The target is cytochrome P450 from Photobacterium aquae.

Target sequence: MEPLMEKDVISAEQKLKASMIASDVALLDELLSDDLVFINYFGYRLTKQDDIEAHRSGLLSIESIVFSDLQIKPHGDCAMVYVNAEIKGQYDGVKANGCFAFTRLWQKLGQNLQVVSAHSTLLSKLP

Starting antibody Fv, numbered sequentially along each chain: VH: EVQLLESGGGLVQPGGSLRLSCAASGFDLSTYSMAWVRQAPGKGLEWVSLLLVYQDITYYADSVKGRFTISRDNSKNTLFLQMNRLRVEDTAVYFCVRIGGYGSPILTLWGRGTLVTVSS VL: DIQMTQSPSTLSASVGDRVTMTCRASQTVSFFVAWYQQKPGKAPKLLIYQADDLHSGIPSRFSGSGSGTEFTLTISSLQPDDVATYYCQQAAIGITFGLGTKVEIK

The predicted pose of the binder on its target:
């Protein structure tokens, strides 16, 4: 198994961003591990199925994501990502615009590079 | 039309039990967190219970913990509140509430309420 | 326990008046405050969420402001349809409601 390169993680992060904005359920299914645990900014623990269904149902709608301060720490077949994101979005018409700090753990399993853990913290509200 | 309709309220003696139902229409209950909120006659609002979406993690106000159980049947698109060992202070209108936001407890859609009266 | 203290308990104003009511949290709740309108015999209705976001379908004469521990609901021009009791609610730690502000027309 070849070591995970920083450029591969950057590409995966861009795909993840694009898939969330487009609600591309097929690409999300590819990028998210079946064992994903995501702790959202309000502290709830969400599964891959929870995230996919939010997009599939049309309830979660993300207008834009702007990354800043992206930091990648590769370690073998894993990488830790730290990134700030300005997100404009809504769930069932309820706005959730904010600046968030994300930690994501990516793992290479065979040919697949997937998020296996994520945590977000709300830094500030956006209008 | 999107709505919530509670039923199962009525008169019950202290120590008795009731099961409230909340039928959801116009949306899929399985994609939302849900709550029960009550209002004693002439009083303010009191949160009772919360059921988080998908994982069905449950939370209860201290005043009802151990006595009330929130649950749902997604195949019937229905939320339930099982109320045991009822007390006079449980007398209230009980509202079924749909939680908006991405797991956030914002009470976006309310049912009409069902009255529970606990008295001898 | 976070307590939400609303004031005033009752507010009387004339049609067209700007009215303001407040809600104070016993500790910081950031911006996780919502406001509800309840008319007699009816269920509450969401007006404002996350301190200052107007819920879909709510008239623009309603607005909210605040963060931390102090929050304000404003009706820019009071209408007869606005006679109701208004509740604030925090969702930072659990769910707690204020006791309400009853709005009346003079």
């Amino acid at each position: 198994m070849e070591p995970l390169m920083e450029k591969d993680v950057i590409s995966a992060e861009q795909k993840l961003k694009a898939s969330m904005i487009a609600s591309d359920v097929a690409l999300l299914d590819e990028l998210l591990s079946d064992d994903l645990v995501f702790i959202n900014y309000f502290g709830y623990r969400l599964t891959k199925q929870d995230d996919i269904e939010a997009h599939r149902s049309g309830l979660l709608s993300i207008e834009s994501i702007v990354f800043s301060d992206l930091q990648i720490k590769p370690h073998g077949d894993c990488a830790m990502v730290y990134v700030n994101a300005e997100i404009k979005g809504q769930y069932d018409g309820v706005k959730a615009n904010g600046c968030f700090a994300f930690t994501r753990l990516w793992q290479k399993l065979g040919q697949n590079l997937q998020v296996v853990s994520a945590h977000s913290t709300l830094l500030s509200k956006l209008p | 039309e999107v709505q919530l309709l509670e039923s199962g309220g009525g008169l019950v003696q202290p120590g008795g039990s009731l099961r409230l139902s909340c039928a959801a229409s116009g949306f899929d209950l399985s994609t939302y967190s849900m709550a029960w909120v009550r209002q004693a006659p002439g009083k303010g609002l009191e949160w009772v219970s919360l059921l988080l979406v998908y994982q069905d993690i449950t939370y209860y106000a201290d005043s009802v913990k151990g006595r009330f159980t929130i649950s749902r049947d997604n195949s019937k698109n229905t939320l339930f509140l099982q109320m045991n060992r009822l007390r006079v202070e449980d007398t209230a209108v009980y509202f079924c509430v749909r939680i908006g936001g991405y797991g956030s407890p914002i009470l976006t859609l309310w049912g009409r309420g069902t009255l529970v009266t606990v008295s001898s | 326990d976070i307590q939400m203290t609303q004031s005033p308990s009752t507010l009387s104003a004339s049609v067209g008046d700007r009215v303001t009511m407040t809600c104070r949290a016993s500790q910081t709740v950031s911006f996780f405050v919502a406001w509800y309108q309840q008319k007699p015999g009816k269920a509450p209705k969401l007006l404002i969420y996350q301190a200052d976001d107007l819920h879909s379908g709510i008239p623009s004469r309603f607005s909210g402001s605040g963060s931390g521990t102090e929050f304000t609901l404003t009706i820019s021009s009071l209408q007869p349809d606005d006679v109701a009791t208004y509740y604030c609610q925090q969702a930072a730690i659990g769910i707690t409601f204020g006791l309400g502000t009853k709005v009346e027309i003079k």

All structures and binding effects described here are computed predictions, not measurements.

Problem 1. Is it correct to say that the variant with heavy-chain Y54H and light-chain F32M outperforms the starting design?

Solution. No; predicted binding is on par. Heavy-chain H54 lies against target D50 and E53, as the tyrosine does. Light-chain M32 trades target F42 for Y41 and L122, perhaps an even exchange. The starting design remains the working design.

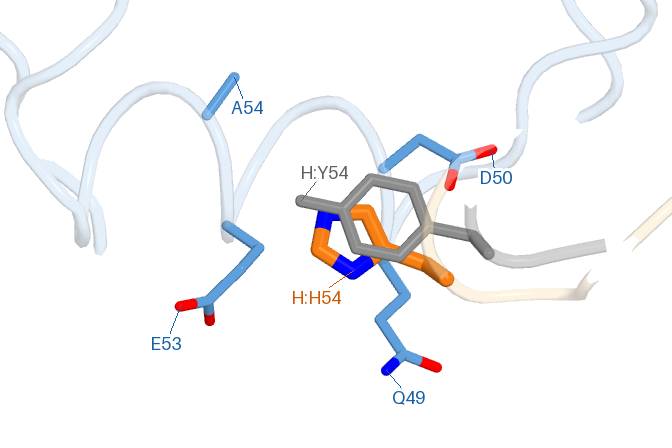
Heavy-chain Y54H, with the old side chain gray and the new one orange, beside target D50 and E53 in blue. Here and below, any dashes link polar atoms that lie close in one sampled model; the text goes by what most predictions agree on, which may be fewer bonds.

Problem 2. Does the variant with heavy-chain S104D and P105L gain or lose predicted affinity?

Solution. It gains predicted affinity. Position 104 goes from grazing target F42 to resting against it, while 105 leaves F42 and only brushes Y44. Elsewhere, heavy-chain Y54 meets target Y44 and heavy-chain Q55 hydrogen-bonds to target D50, though heavy-chain G103 loses its backbone bond to Y44. The loop may settle better, but neither edit can be credited alone. Both enter the working design.

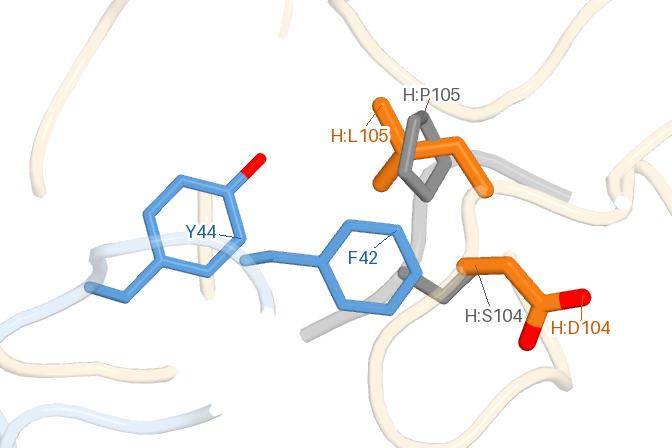
Heavy-chain S104D and P105L with target F42 and Y44.

Problem 3. Would heavy-chain Y32H with light-chain Y49N be expected to raise or lower binding?

Solution. Lower it sharply, the prediction says. Both smaller residues keep their hydrogen bonds, but heavy-chain H32 stops packing against target D92, and light-chain N49 against target K95. K95 also loses its hydrogen bond with light-chain Q50 and salt bridge with light-chain D53. Hydrogen bonding alone seems a poor substitute for one or both tyrosines. Neither edit is kept.

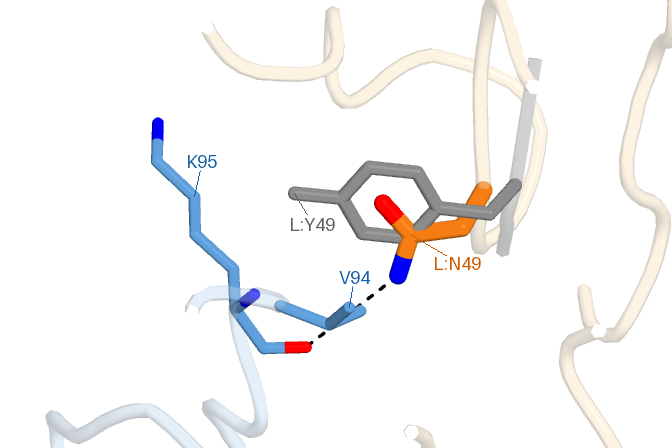
Light-chain Y49N with target V94 and K95.

Problem 4. Would heavy-chain L52H and Y59L be expected to give weaker binding?

Solution. Yes, weaker binding is predicted. H52 keeps leucine's contact with target Y44 and adds a hydrogen bond, while L59 gives up a faint touch there. Heavy-chain Q55 loses its hold on target R45, T47 and D50, which may outweigh the new bond. The working design stands.

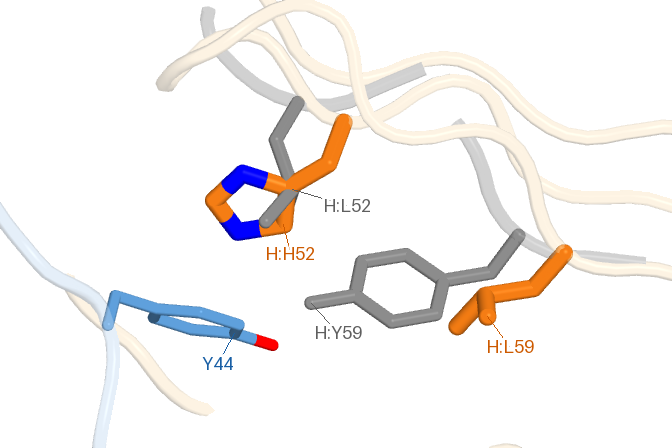
Heavy-chain L52H and Y59L with target Y44.

Problem 5. Is it correct that heavy-chain Y102F with light-chain D52E improves on the working design?

Solution. No; it is predicted to underperform. Without the hydroxyl, heavy-chain F102 keeps target L60 and Y91 but loses Y41. The longer light-chain E52 touches target K125 without aspartate's salt bridge, and light-chain Q50 loses its bond to that lysine. Keeping a charge need not preserve its geometry. Both edits are dropped.

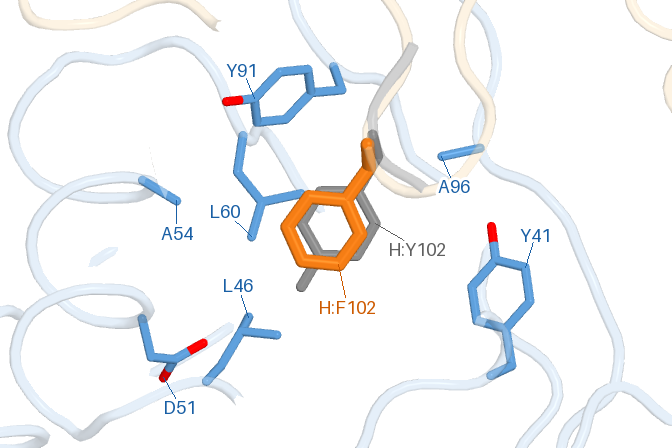
Heavy-chain Y102F among target Y41, L60 and Y91.

Problem 6. Does the variant with light-chain Y49F and A92Q gain or lose computed affinity?

Solution. It loses a great deal of predicted affinity. The variant cannot be placed reliably, so its contacts are unknown. Phenylalanine lacks the hydroxyl that Y49 can offer the backbone of target K95, and glutamine might crowd target F42, which A92 only skims. Neither edit goes forward.

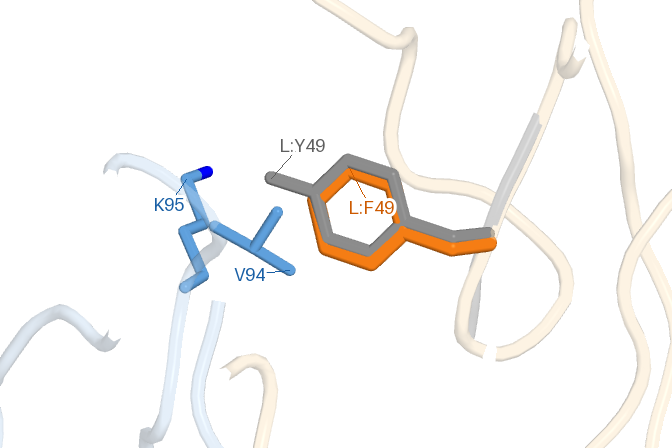
Light-chain Y49F, overlaid on the earlier design's pose, with target V94 and K95.

Problem 7. Would heavy-chain Y32W with light-chain D52S be expected to raise or lower binding?

Solution. Lower it greatly, by prediction. No trustworthy arrangement emerges, so explanations are tentative. Tryptophan may not fit where heavy-chain Y32 meets target L59 and D92, and neutral serine cannot reproduce the salt bridge to target K125. The working design is unchanged.

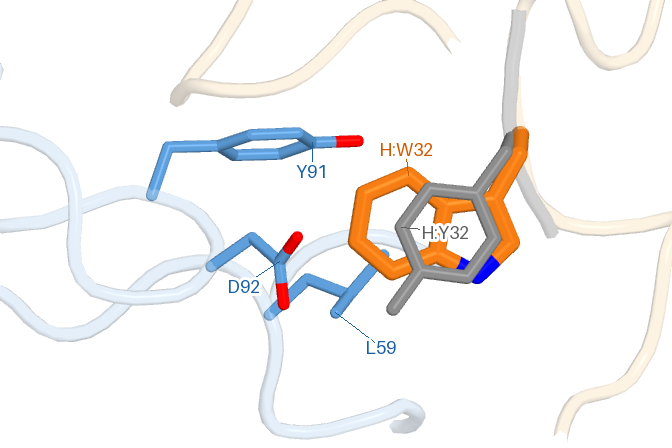
Heavy-chain Y32W, overlaid on the earlier design's pose, with target L59, Y91 and D92.

Problem 8. Would the variant with heavy-chain Y54F and G103T be expected to bind less well?

Solution. No, comparable binding is predicted. F54 retains target L46 and D50 but loses Y44. T103 hydrogen-bonds to target Y41 and leans on F42, which glycine hardly reaches. Gains and losses may cancel, and neither edit is adopted.

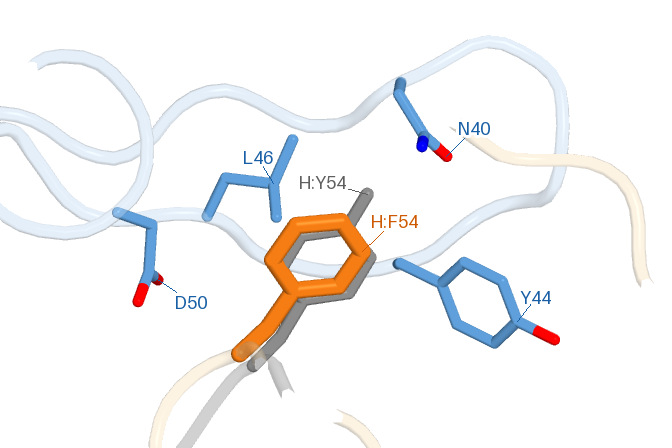
Heavy-chain Y54F with target Y44, L46 and D50.

Problem 9. Is it correct that heavy-chain I106V with light-chain A91V outperforms the working design?

Solution. No; computed performance is on par. Before and after, heavy-chain 106 only grazes target V94, and light-chain 91 target F42. Such marginal contacts seem to tolerate modest size changes. The working design stays.

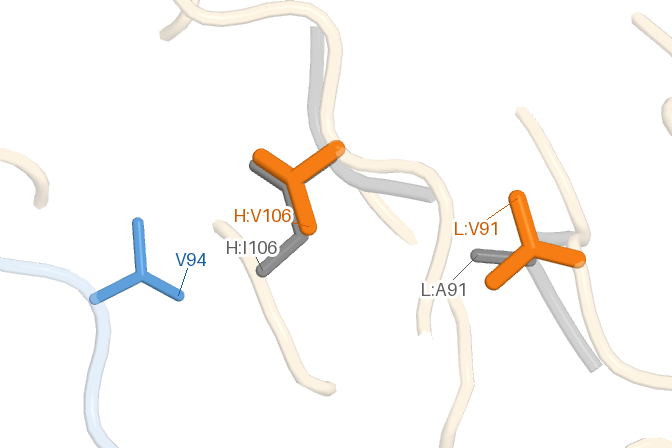
Heavy-chain I106V and light-chain A91V, with target V94.

Problem 10. Does the variant with heavy-chain G103A and light-chain A91S gain or lose modelled affinity?

Solution. It is predicted to gain affinity. Heavy-chain A103 nestles against target Y41 and F42, where glycine makes little contact, while light-chain 91 still only brushes F42. A methyl group plausibly suits these rings, although the edits are not separated and threonine reaches the same residues in round 8 without a net gain. Both edits join the working design.

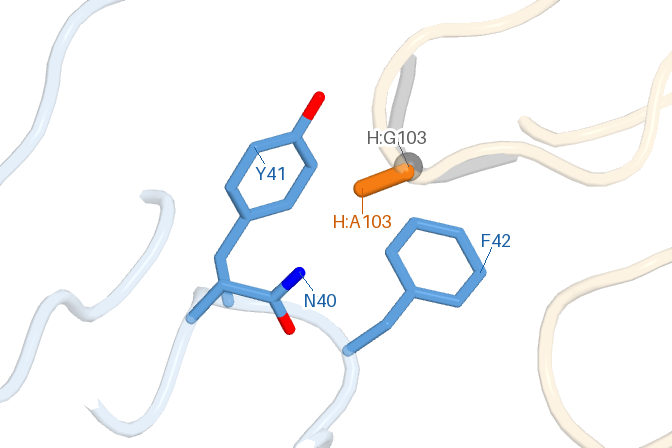
Heavy-chain G103A with target N40, Y41 and F42.

Problem 11. Would heavy-chain T31L with light-chain S30N raise or lower predicted binding?

Solution. Neither; binding is expected to stay about the same. Heavy-chain L31 rests on target E53 and S57, replacing threonine's glancing contacts, but leucine may gain little from polar partners. Light-chain 30 remains at the fringe of target L122. Neither edit is retained.

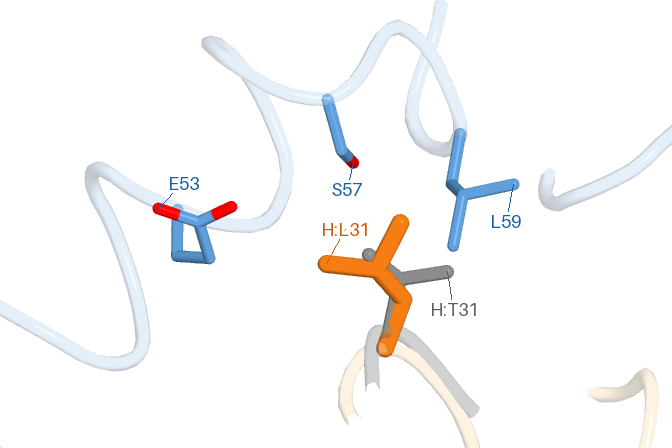
Heavy-chain T31L with target E53, S57 and L59.

Problem 12. Would heavy-chain T108D and light-chain S91A be expected to give weaker binding?

Solution. Yes, much weaker binding is predicted. Heavy-chain T108 merely skims target V94, but aspartate brings a negative charge near target D92, the salt-bridge partner of heavy-chain R98. Repulsion is a likely cause. The light-chain reversion keeps its faint contact with target F42, though it could also contribute. Both edits are discarded.

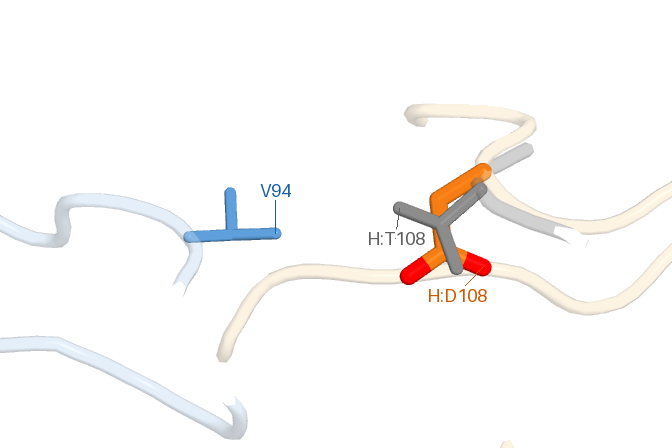
Heavy-chain T108D with target V94.

Problem 13. Is it correct that heavy-chain Y102W with light-chain D52G improves on the working design?

Solution. No; it underperforms in the prediction. Tryptophan keeps target L60 and Y91 and adds L46 and A54, but loses Y41. Glycine removes the salt bridge to target K125. Round 5 shares both losses, so either could matter. The working design stands.

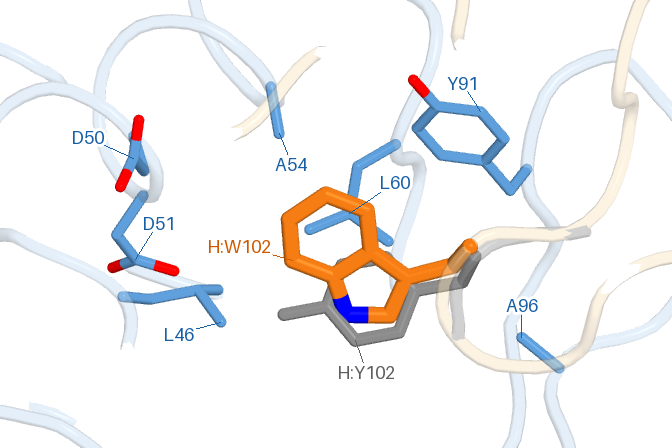
Heavy-chain Y102W among target L46, A54, L60 and Y91.

Problem 14. Does the variant with heavy-chain L105V and light-chain A92S gain or lose computed affinity?

Solution. Neither; predicted affinity is about the same. The shorter valine gives up a slight touch on target Y44, and serine, like alanine, scarcely meets target F42. Both positions appear peripheral, and neither edit is kept.

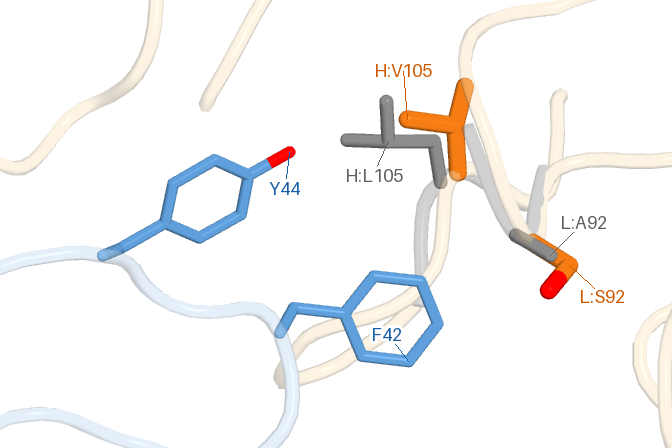
Light-chain A92S and heavy-chain L105V with target F42 and Y44.

The best design overall carries heavy-chain G103A, S104D and P105L with light-chain A91S. It is predicted to bind far better than the start, with a confidently modelled interface.

Final sequence: VH: EVQLLESGGGLVQPGGSLRLSCAASGFDLSTYSMAWVRQAPGKGLEWVSLLLVYQDITYYADSVKGRFTISRDNSKNTLFLQMNRLRVEDTAVYFCVRIGGYADLILTLWGRGTLVTVSS VL: DIQMTQSPSTLSASVGDRVTMTCRASQTVSFFVAWYQQKPGKAPKLLIYQADDLHSGIPSRFSGSGSGTEFTLTISSLQPDDVATYYCQQSAIGITFGLGTKVEIK

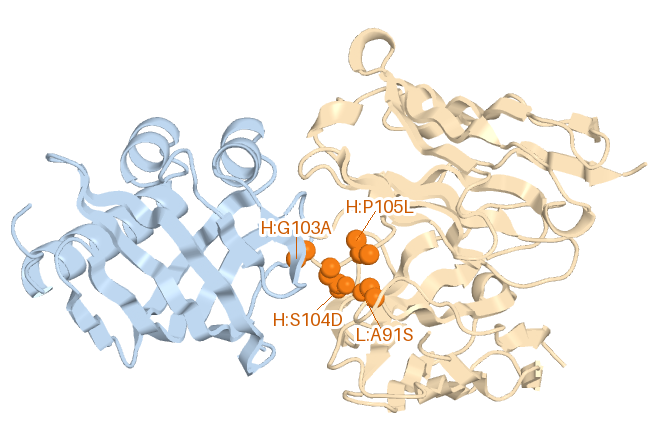
The final complex, with the target pale blue, the binder pale orange and side chains that differ from the start as orange spheres.

The predictions favor close packing around target Y41 and F42, supplied by tyrosine, alanine and aspartate at heavy-chain 102 to 104, together with light-chain F32. Heavy-chain Y102 also covers target L60 and Y91. Along target Y44 to D50, they favor heavy-chain L52, an aromatic ring at 54 and a hydrogen-bonding Q55.

Around target D92 to K95, the favored residues are tyrosines at heavy-chain 32 and light-chain 49, which both pack and hydrogen-bond, plus the positive heavy-chain R98. Aspartates at light-chain 52 and 53 complement target K125, with D53 also reaching K95, while light-chain F31 lies over target L122 and K125.

Because the edits come in pairs, these individual preferences are inferences. They argue against placing negative charge near target D92, giving up the lysine salt bridges, or replacing the tyrosines at heavy-chain 32 and 102 and light-chain 49, even with other aromatic residues.